# Shaping a helical minibinder against GldH

The target was GldH, a gliding motility lipoprotein from a Saprospiraceae bacterium, and the sequence used may represent a single domain.

Target sequence: MRGIPSALLYLLPLTILSSCLADHFYAETAEIVDQSWQYVDTLEYSFDIQDTTTRYDIGLTIKHSDEYAFQNLYVKIFTVFPDGKNLAQTLPIDFADHTGKWYGVCSGDICTLEVILQENAIFNQMGMHHFKIAQFMRVDPVIGIESIGLFLDQKD

The site combined β-strands with neighbouring loops. The target's strands presented K76, F78, N86, A88, T90, K132 and A134, while one loop carried Y39, V40 and T42 and another carried F136, M137 and R138. The binder was a helical miniprotein of 75 residues.

Starting sequence: DPAEEFIDKFFDAMDEADGESADEKLERLEKLYDEFEEKGKLTEEVVELAKAFYGMIKALGADEPPSLAKKLAEN

Predicted starting complex, target first:
């Protein structure tokens, strides 16, 4: 009875199409409990690089309250390379223009902002990379950040 | 508020420390911690802030200075 596999084959193509619409090599979202981000709450992401010639765009997807009190967010980004070496960078992320208008797309009381951290990045080491993100505002906790996603988009 | 003061002084110290090694930055954090300890300002909140800032600087590959690590463990 070779006709039964046909229904299963229809389900497989549908699943593949859903995967093909997702263009991220890596994407993980860290939720911030109660929109209350403390200095001690370090967001952690890890991804495995097996090809040191592939180029990636590296970015963040940030969801914040439309009542967020500041026009920007300072973060400290820590990178732990496969060889154990570390890099730390302080990065200002602008949420609004000088008039206070949000750059992100707002729906209800939440705005979604996509930020490209680096275009055409190449990872020159194979293995696990760890990204860690800490809030670096002069206030603790910082209120109004719902989540931060990290994504890597393969460029070819 | 000792926690607000600690935060402000930490960030001021890190701004002054631009270009310094992670070990030099840990020395600045230790001096700030010792200042607060001497003045009786080591609240639970200040100790937790010091631990958080220690972790941030240590991620830069600093060799752990025994005295600061011991002080934070004793809290």
């Amino acid at each position: 009875m070779r006709g039964i596999p046909s229904a299963l084959l229809y389900l497989l193509p549908l699943t593949i199409l859903s995967s093909c619409l997702a263009d991220h090599f890596y994407a993980e979202t860290a939720e911030i409990v109660d929109q209350s981000w403390q200095y001690v709450d370090t967001l952690e992401y890890s991804f495995d690089i097996q090809d040191t010639t592939t180029r990636y765009d590296i970015g963040l997807t940030i969801k914040h309250s439309d009542e967020y009190a500041f026009q920007n967010l300072y973060v400290k980004i820590f990178t732990v390379f496969p060889d154990g070496k570390n890099l730390a960078q302080t990065l200002p992320i602008d949420f609004a223009d000088h008039t206070g208008k949000w750059y992100g797309v707002c729906s209800g009381d939440i705005c979604t902002l996509e930020v490209i951290l680096q275009e055409n990045a190449i990872f020159n080491q194979m293995g696990m990379h760890h990204f860690k993100i800490a809030q670096f505002m002069r206030v603790d906790p910082v209120i109004g950040i719902e989540s931060i996603g990290l994504f890597l988009d393969q460029k070819d | 508020d000792p926690a607000e003061e600690f935060i402000d002084k930490f960030f001021d110290a890190m701004d002054e420390a631009d270009g310094e090694s992670a070990d030099e930055k840990l020395e600045r954090l230790e001096k700030l911690y010792d200042e607060f300890e001497e003045k009786g300002k080591l609240t639970e909140e200040v100790v937790e802030l010091a631990k958080a800032f220690y972790g941030m600087i240590k991620a830069l590959g600093a060799d752990e200075p025994p005295s600061l690590a011991k002080k934070l463990a004793e809290n």

All structures and binding effects described here were predicted by computation, and none was measured at the bench. At each step, a script made one or more swaps in the best design so far. The starting design could not be placed reliably on the target.

## Binder helix 3

The first step was L49Y, in helix 3, where the leucine had no contacts that could be assigned. The swap was predicted to be neutral, and the starting design was retained. Placement remained uncertain, so there was no interface from which to read an explanation.

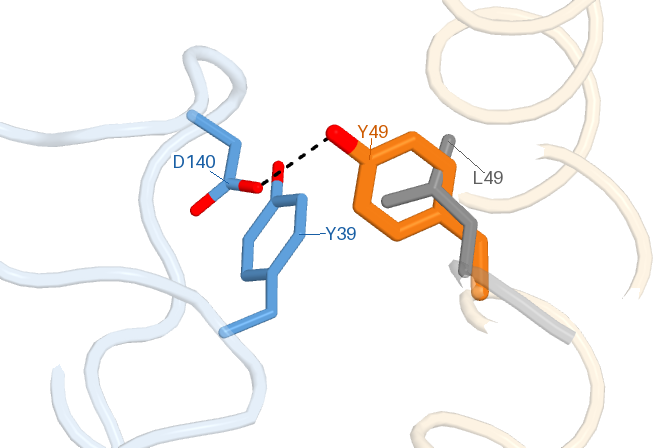
The binder swap L49Y, with the old side chain in gray, the new one in orange, and target residues Y39 and D140 in blue. Here and below, any dashes link polar atoms that lie close in one sampled model; the description keeps to bonds found in a majority of the models.

Next came M56F with A59S, farther along the same helix, again at residues without known partners. This variant was a poorer predicted binder than the start. It too lacked a dependable position on GldH, and the cost could not be assigned to either the new ring or the new hydroxyl.

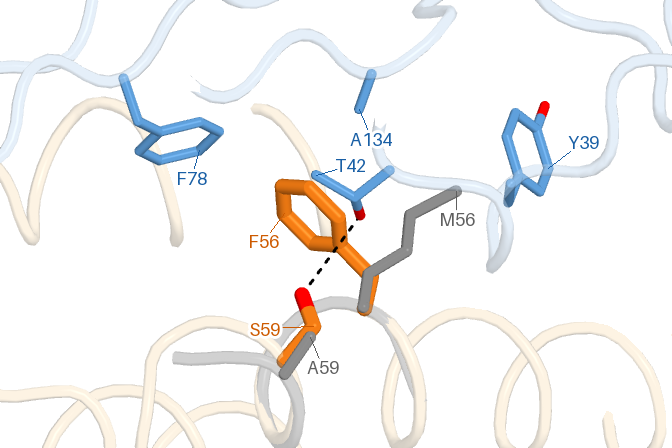
M56F and A59S with target Y39, T42, F78 and A134, the old binder superimposed on the new pose.

The third step, A59V, gave that same alanine a branched, nonpolar side chain. It was predicted to improve binding and was carried forward. The binder now took up a defined position, with V59 resting against target F78 and N86 and its backbone hydrogen-bonded to N86. The extra methyl groups probably provided a hydrophobic foothold on the strands that alanine or serine would be less able to offer.

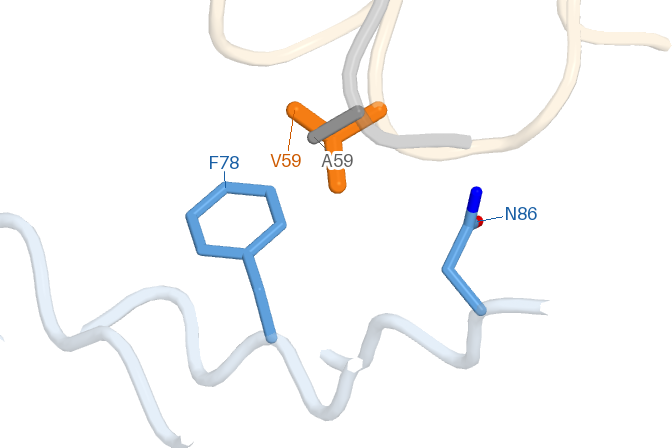
A59V beside target F78 and N86.

F53Y added a hydroxyl to a helix 3 ring that lay against target Y39. The prediction was strongly deleterious, and the phenylalanine stayed. The variant no longer docked convincingly, perhaps because the hydroxyl entered a snug, nonpolar space with no hydrogen-bonding partner.

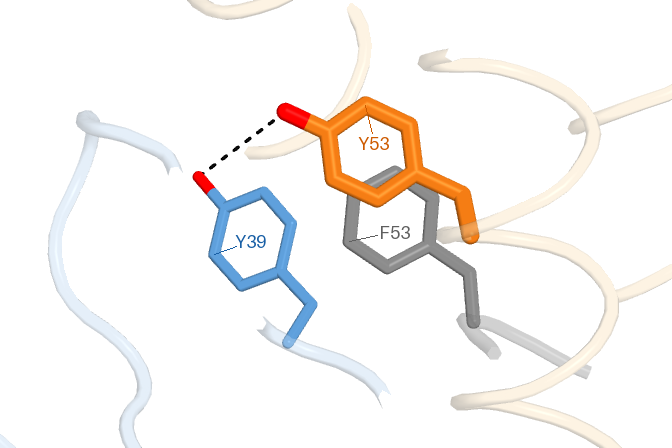
F53Y beside target Y39.

L60A shortened a leucine near the end of helix 3 that had leaned on target A88. It outperformed the best design so far in silico and was kept alongside V59. A60 now sat against target N86, while V59 gave up its own packing there. A smaller side chain may have let the helix end settle more comfortably onto the strand.

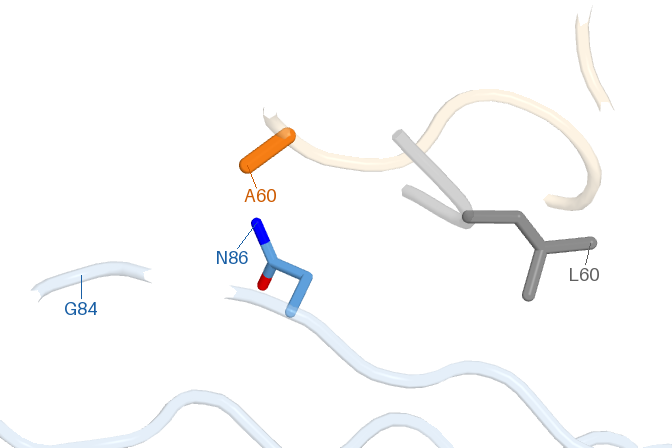
L60A with target G84 and N86, the old binder superimposed on the new pose.

A52K put a long, charged side chain on helix 3, where alanine had only grazed target Y39 and V40. This was predicted to be highly damaging. No reliable complex emerged, which suggested that there was little room beside that loop for a lysine and the water its charge requires.

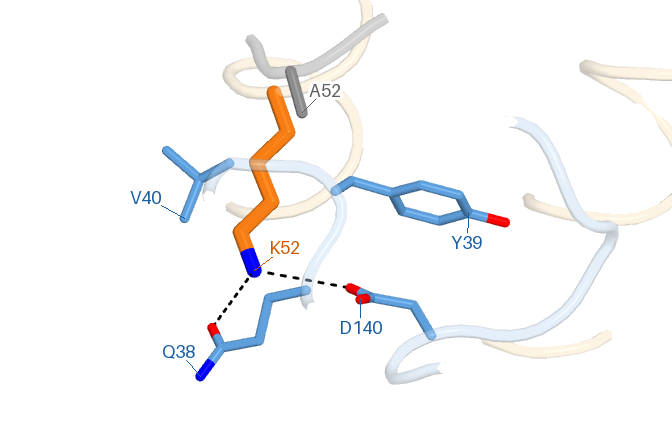
A52K among target Q38, Y39, V40 and D140.

## Binder helices 1 and 3 at the target loops

The seventh step paired I7V with G55A. In helix 1, I7 had contacted target Y39 and R138, while G55 in helix 3 had just brushed target F78. The pair made a much poorer predicted binder. V7 still reached Y39 but no longer R138, and A55 remained at the edge of F78. The shorter residue at position 7 may have cost useful packing, although crowding from the methyl added at position 55 could not be excluded.

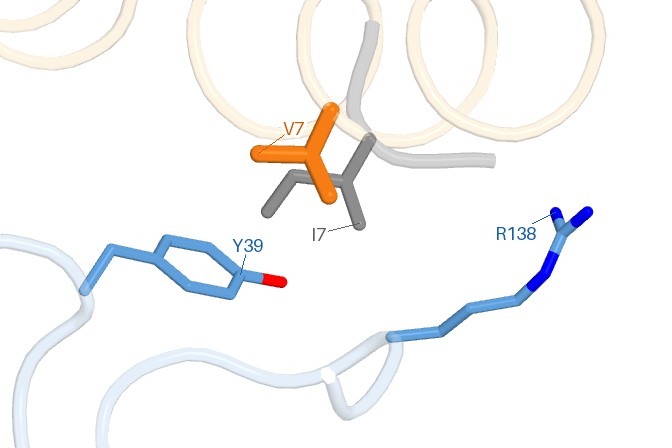
I7V beside target Y39 and R138.

F11H and L49Q were then tried together. F11, in helix 1, had nestled among target Y39, F136, M137 and R138, and L49 had met Y39 from helix 3. The combination was predicted to impair binding severely, and the binder lost its defined placement. Both swaps brought polar groups to a largely hydrophobic contact, a plausible cause, but this step could not separate their effects.

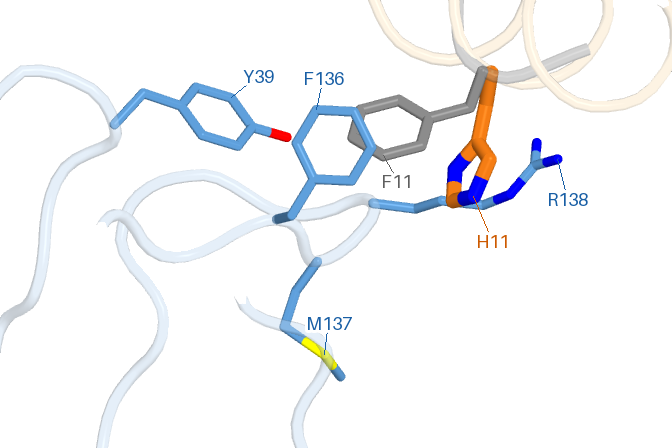
F11H with target Y39, F136, M137 and R138, the variant superimposed on the earlier design's pose.

L49G, on its own, removed the leucine side chain that lay against target Y39. The variant underperformed badly in silico and had no settled binding mode. Glycine both strips away packing surface and tends to destabilize helices, and either could have mattered. The earlier tolerance of tyrosine was compatible with a need for bulk here, though it came from a design with no defined interface.

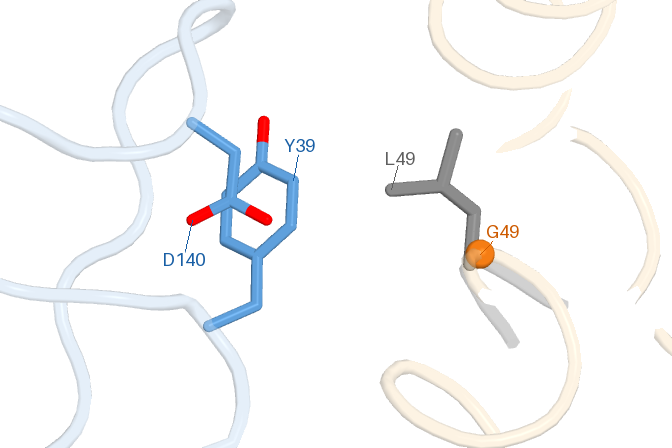
L49G beside target Y39 and D140.

D12Q neutralized a helix 1 aspartate that formed a salt bridge with target R138. The swap was predicted to be deleterious. Q12 found no lasting partner, binder F11 lost its packing with target M137, and binder A60 lost its packing with target N86, although binder A52 now rested on target Y39. Removing the charge pair probably loosened the hold on the arginine's loop.

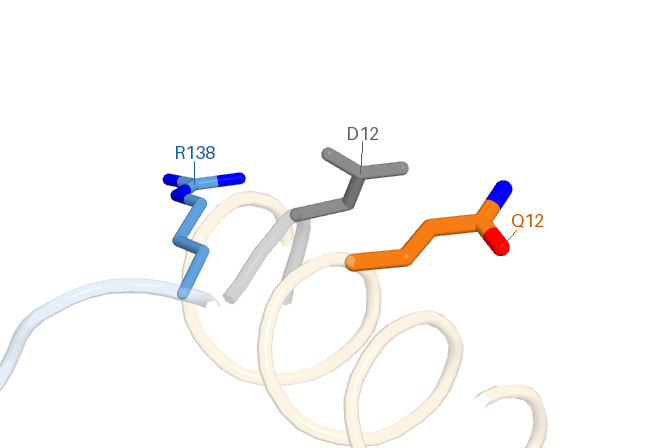
D12Q beside target R138.

The eleventh step tried F53Y in the design carrying both V59 and A60, where the phenylalanine still touched target Y39. It was again predicted to be very damaging, and again the complex became uncertain. Seeing this in both backgrounds strengthened the inference that the tip of this ring needed to stay unsubstituted.

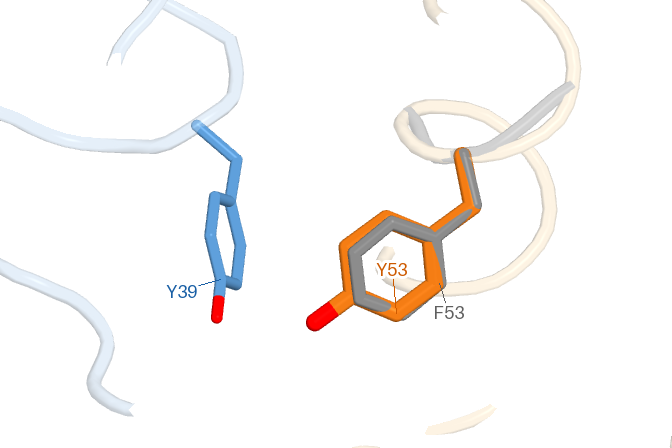
F53Y with target Y39, the variant superimposed on the earlier design's pose.

I7M with F11L changed the shapes of neighbouring helix 1 residues while keeping them hydrophobic. Both had touched target Y39 and R138, and F11 had also reached F136 and M137. The result was a far poorer predicted binder, with no trustworthy orientation on the target. Hydrophobicity alone was apparently insufficient at one or both positions.

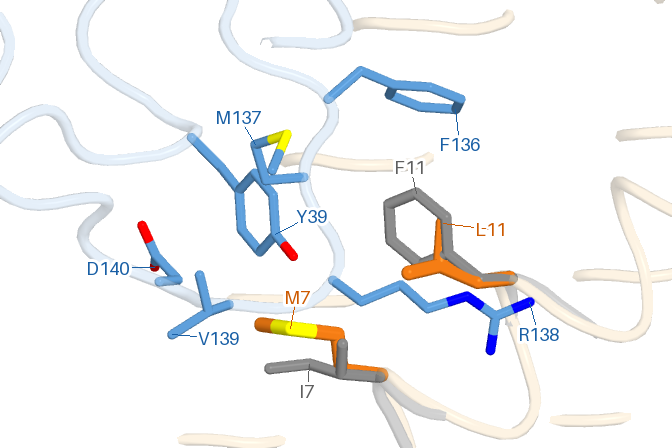
I7M and F11L with target Y39, F136, M137 and R138, the variant superimposed on the earlier design's pose.

Also in helix 1, D8A was combined with F10V. D8 had made only glancing contact with target R138, whereas F10 had lain against target F136. Together the swaps were predicted to impair binding greatly. Neither new residue kept a steady hold on the target, and added packing between binder A52 and target Y39 did not compensate. Loss of the contact between aromatic rings was a likely contributor, but so was removing a negative charge near the arginine.

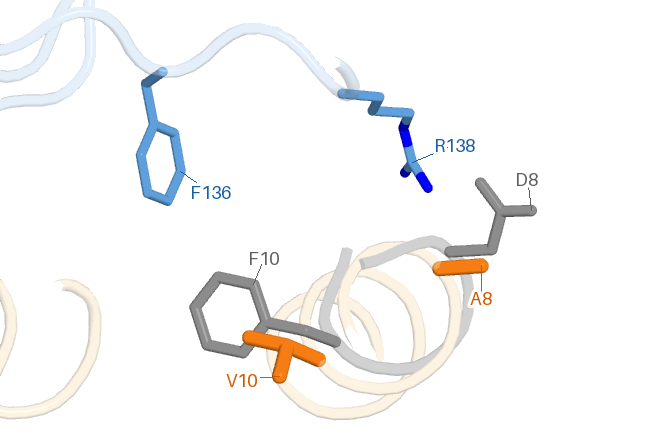
D8A and F10V beside target F136 and R138.

F11V altered only the phenylalanine lodged among target Y39, F136, M137 and R138. It underperformed in silico by a wide margin, and the binder could no longer be placed with confidence. Here the loss could be traced to position 11 itself. A large, nonpolar ring seemed necessary to span the target loops, a reading that also fitted the paired variants containing histidine and leucine.

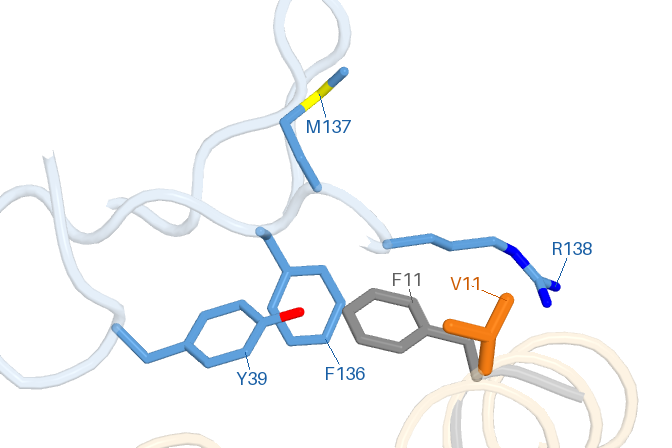
F11V with target Y39, F136, M137 and R138, the variant superimposed on the earlier design's pose.

D8K reversed the charge of the binder aspartate at the fringe of target R138. This was predicted to be damaging, so the best design so far still carried only A59V and L60A. K8 made no persistent contact, and the salt bridge from binder D12 to R138 disappeared. Binder A52 gained packing on target Y39, and the A60 backbone gained a hydrogen bond to target N86, but a positive charge near the arginine probably outweighed those additions.

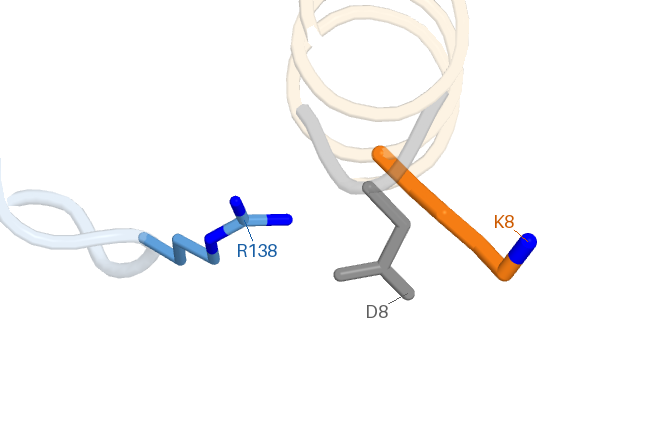
D8K beside target R138.

## Binder helix 2 and the end of helix 3

The sixteenth step combined K25M, in helix 2, with G61A, in the loop after helix 3. Neither original residue had been in steady contact with GldH. The pair was predicted to be highly advantageous, and both swaps were kept. The binder shifted on the target, with M25 lying against target K76 and F78, and A61 lightly touching target N86.

The shift reached across the interface. Binder M14 gained contact with target F136, and binder D18 formed a salt bridge with target K76. Binder D8 replaced D12 and D15 as the charge partner of target R138, while binder I7 left target Y39. Methionine plausibly suited the F78 ring and the aliphatic stem of K76, where lysine would have faced a like charge. Alanine may also have stiffened the loop, however, and neither swap was tested alone.

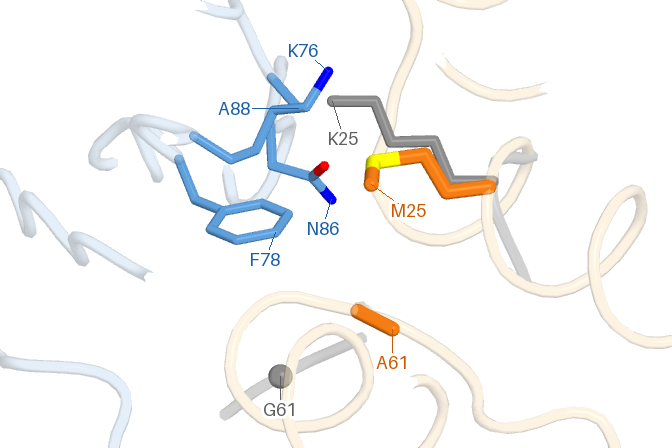
K25M and G61A with target K76, F78, N86 and A88, the old binder superimposed on the new pose.

A61L and A62G followed in that binder loop, where both alanines had skimmed target N86 and A62 had also approached target G84. The variant was a poorer predicted binder and was set aside. Neither new residue engaged the target consistently. Binder M56 gained packing on target F78 but lost its backbone hydrogen bond to target T42, and binder S21 and I57 came away from target N86 and F78, respectively. Altered bulk or flexibility in the loop may have unsettled the surrounding interface.

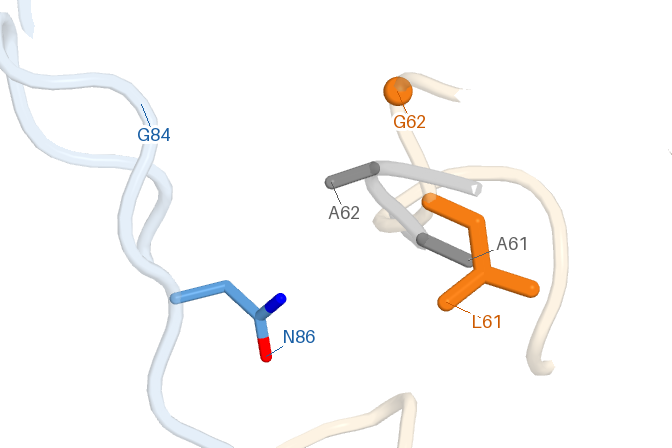
A61L and A62G beside target G84 and N86.

A60Y placed a large ring where the binder's alanine had rested on target F78 and hydrogen-bonded through its backbone to target N86. It was predicted to be strongly deleterious and was not kept. Y60 made no stable contact with the target. Binder D23 lost its hydrogen bond to N86, and binder M56 and V59 lost their respective hydrogen bond and packing with target T42, although binder M25 gained contact with target A88. As with the earlier leucine, bulk at position 60 seemed to prevent a close fit.

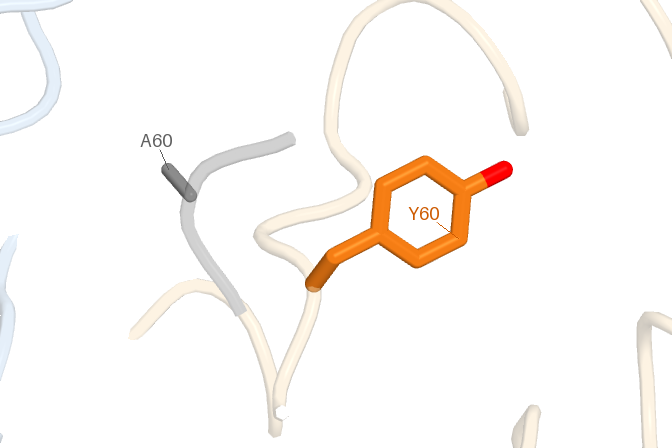
A60Y with the old binder superimposed on the new pose and no target residue near enough to be drawn.

## The interface as a whole

The best design overall came from the sixteenth step and carried K25M, A59V, L60A and G61A. It was a far better predicted binder than the start, with a confidently modelled interface.

Final sequence: DPAEEFIDKFFDAMDEADGESADEMLERLEKLYDEFEEKGKLTEEVVELAKAFYGMIKVAAADEPPSLAKKLAEN

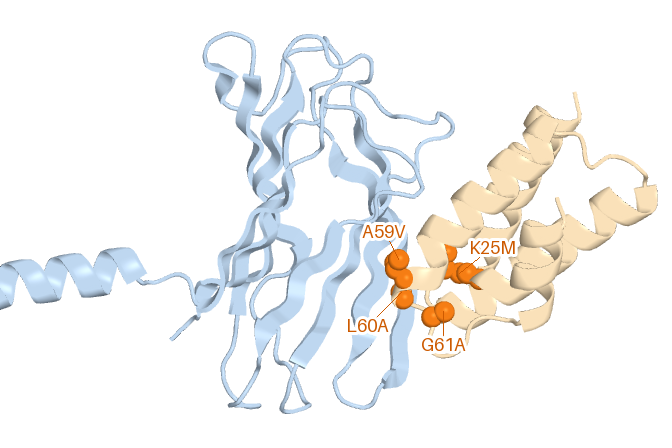
The final complex, with the target in pale blue, the binder in pale orange, and side chains that differ from the start as orange spheres.

At the target loops, the predictions favored closely fitted hydrophobic side chains. The clearest cases were binder F11, among target Y39, F136, M137 and R138, and binder L49 and F53, which had both met Y39 when they were swapped, although only F53 still did so in the final model. Binder I7, F10, M14 and M56 also covered this surface but were never tested singly. An acidic partner for target R138 was favored too, supplied by binder D12 before the shift and D8 after it.

On the target strands, the predictions favored modest nonpolar side chains that allowed a close approach: valine at binder position 59, alanine at 60 and, as a pair, methionine at 25 with alanine at 61. In the final model, binder A22, M25, I57 and A60 gathered around target F78, and V59 lay against target T42 and K132. Polar contacts bordered this patch, with binder D18 engaging target K76 and T90, the backbone of binder G19 and E20 pairing with that of target A88, and binder A22, D23 and A60 hydrogen-bonding to target N86.

The changes to avoid, by these predictions, were shrinking binder position 11, glycine at 49, lysine at 52, a hydroxyl on the ring at 53, bulk at 60, and neutralizing or reversing the negative charge facing target R138.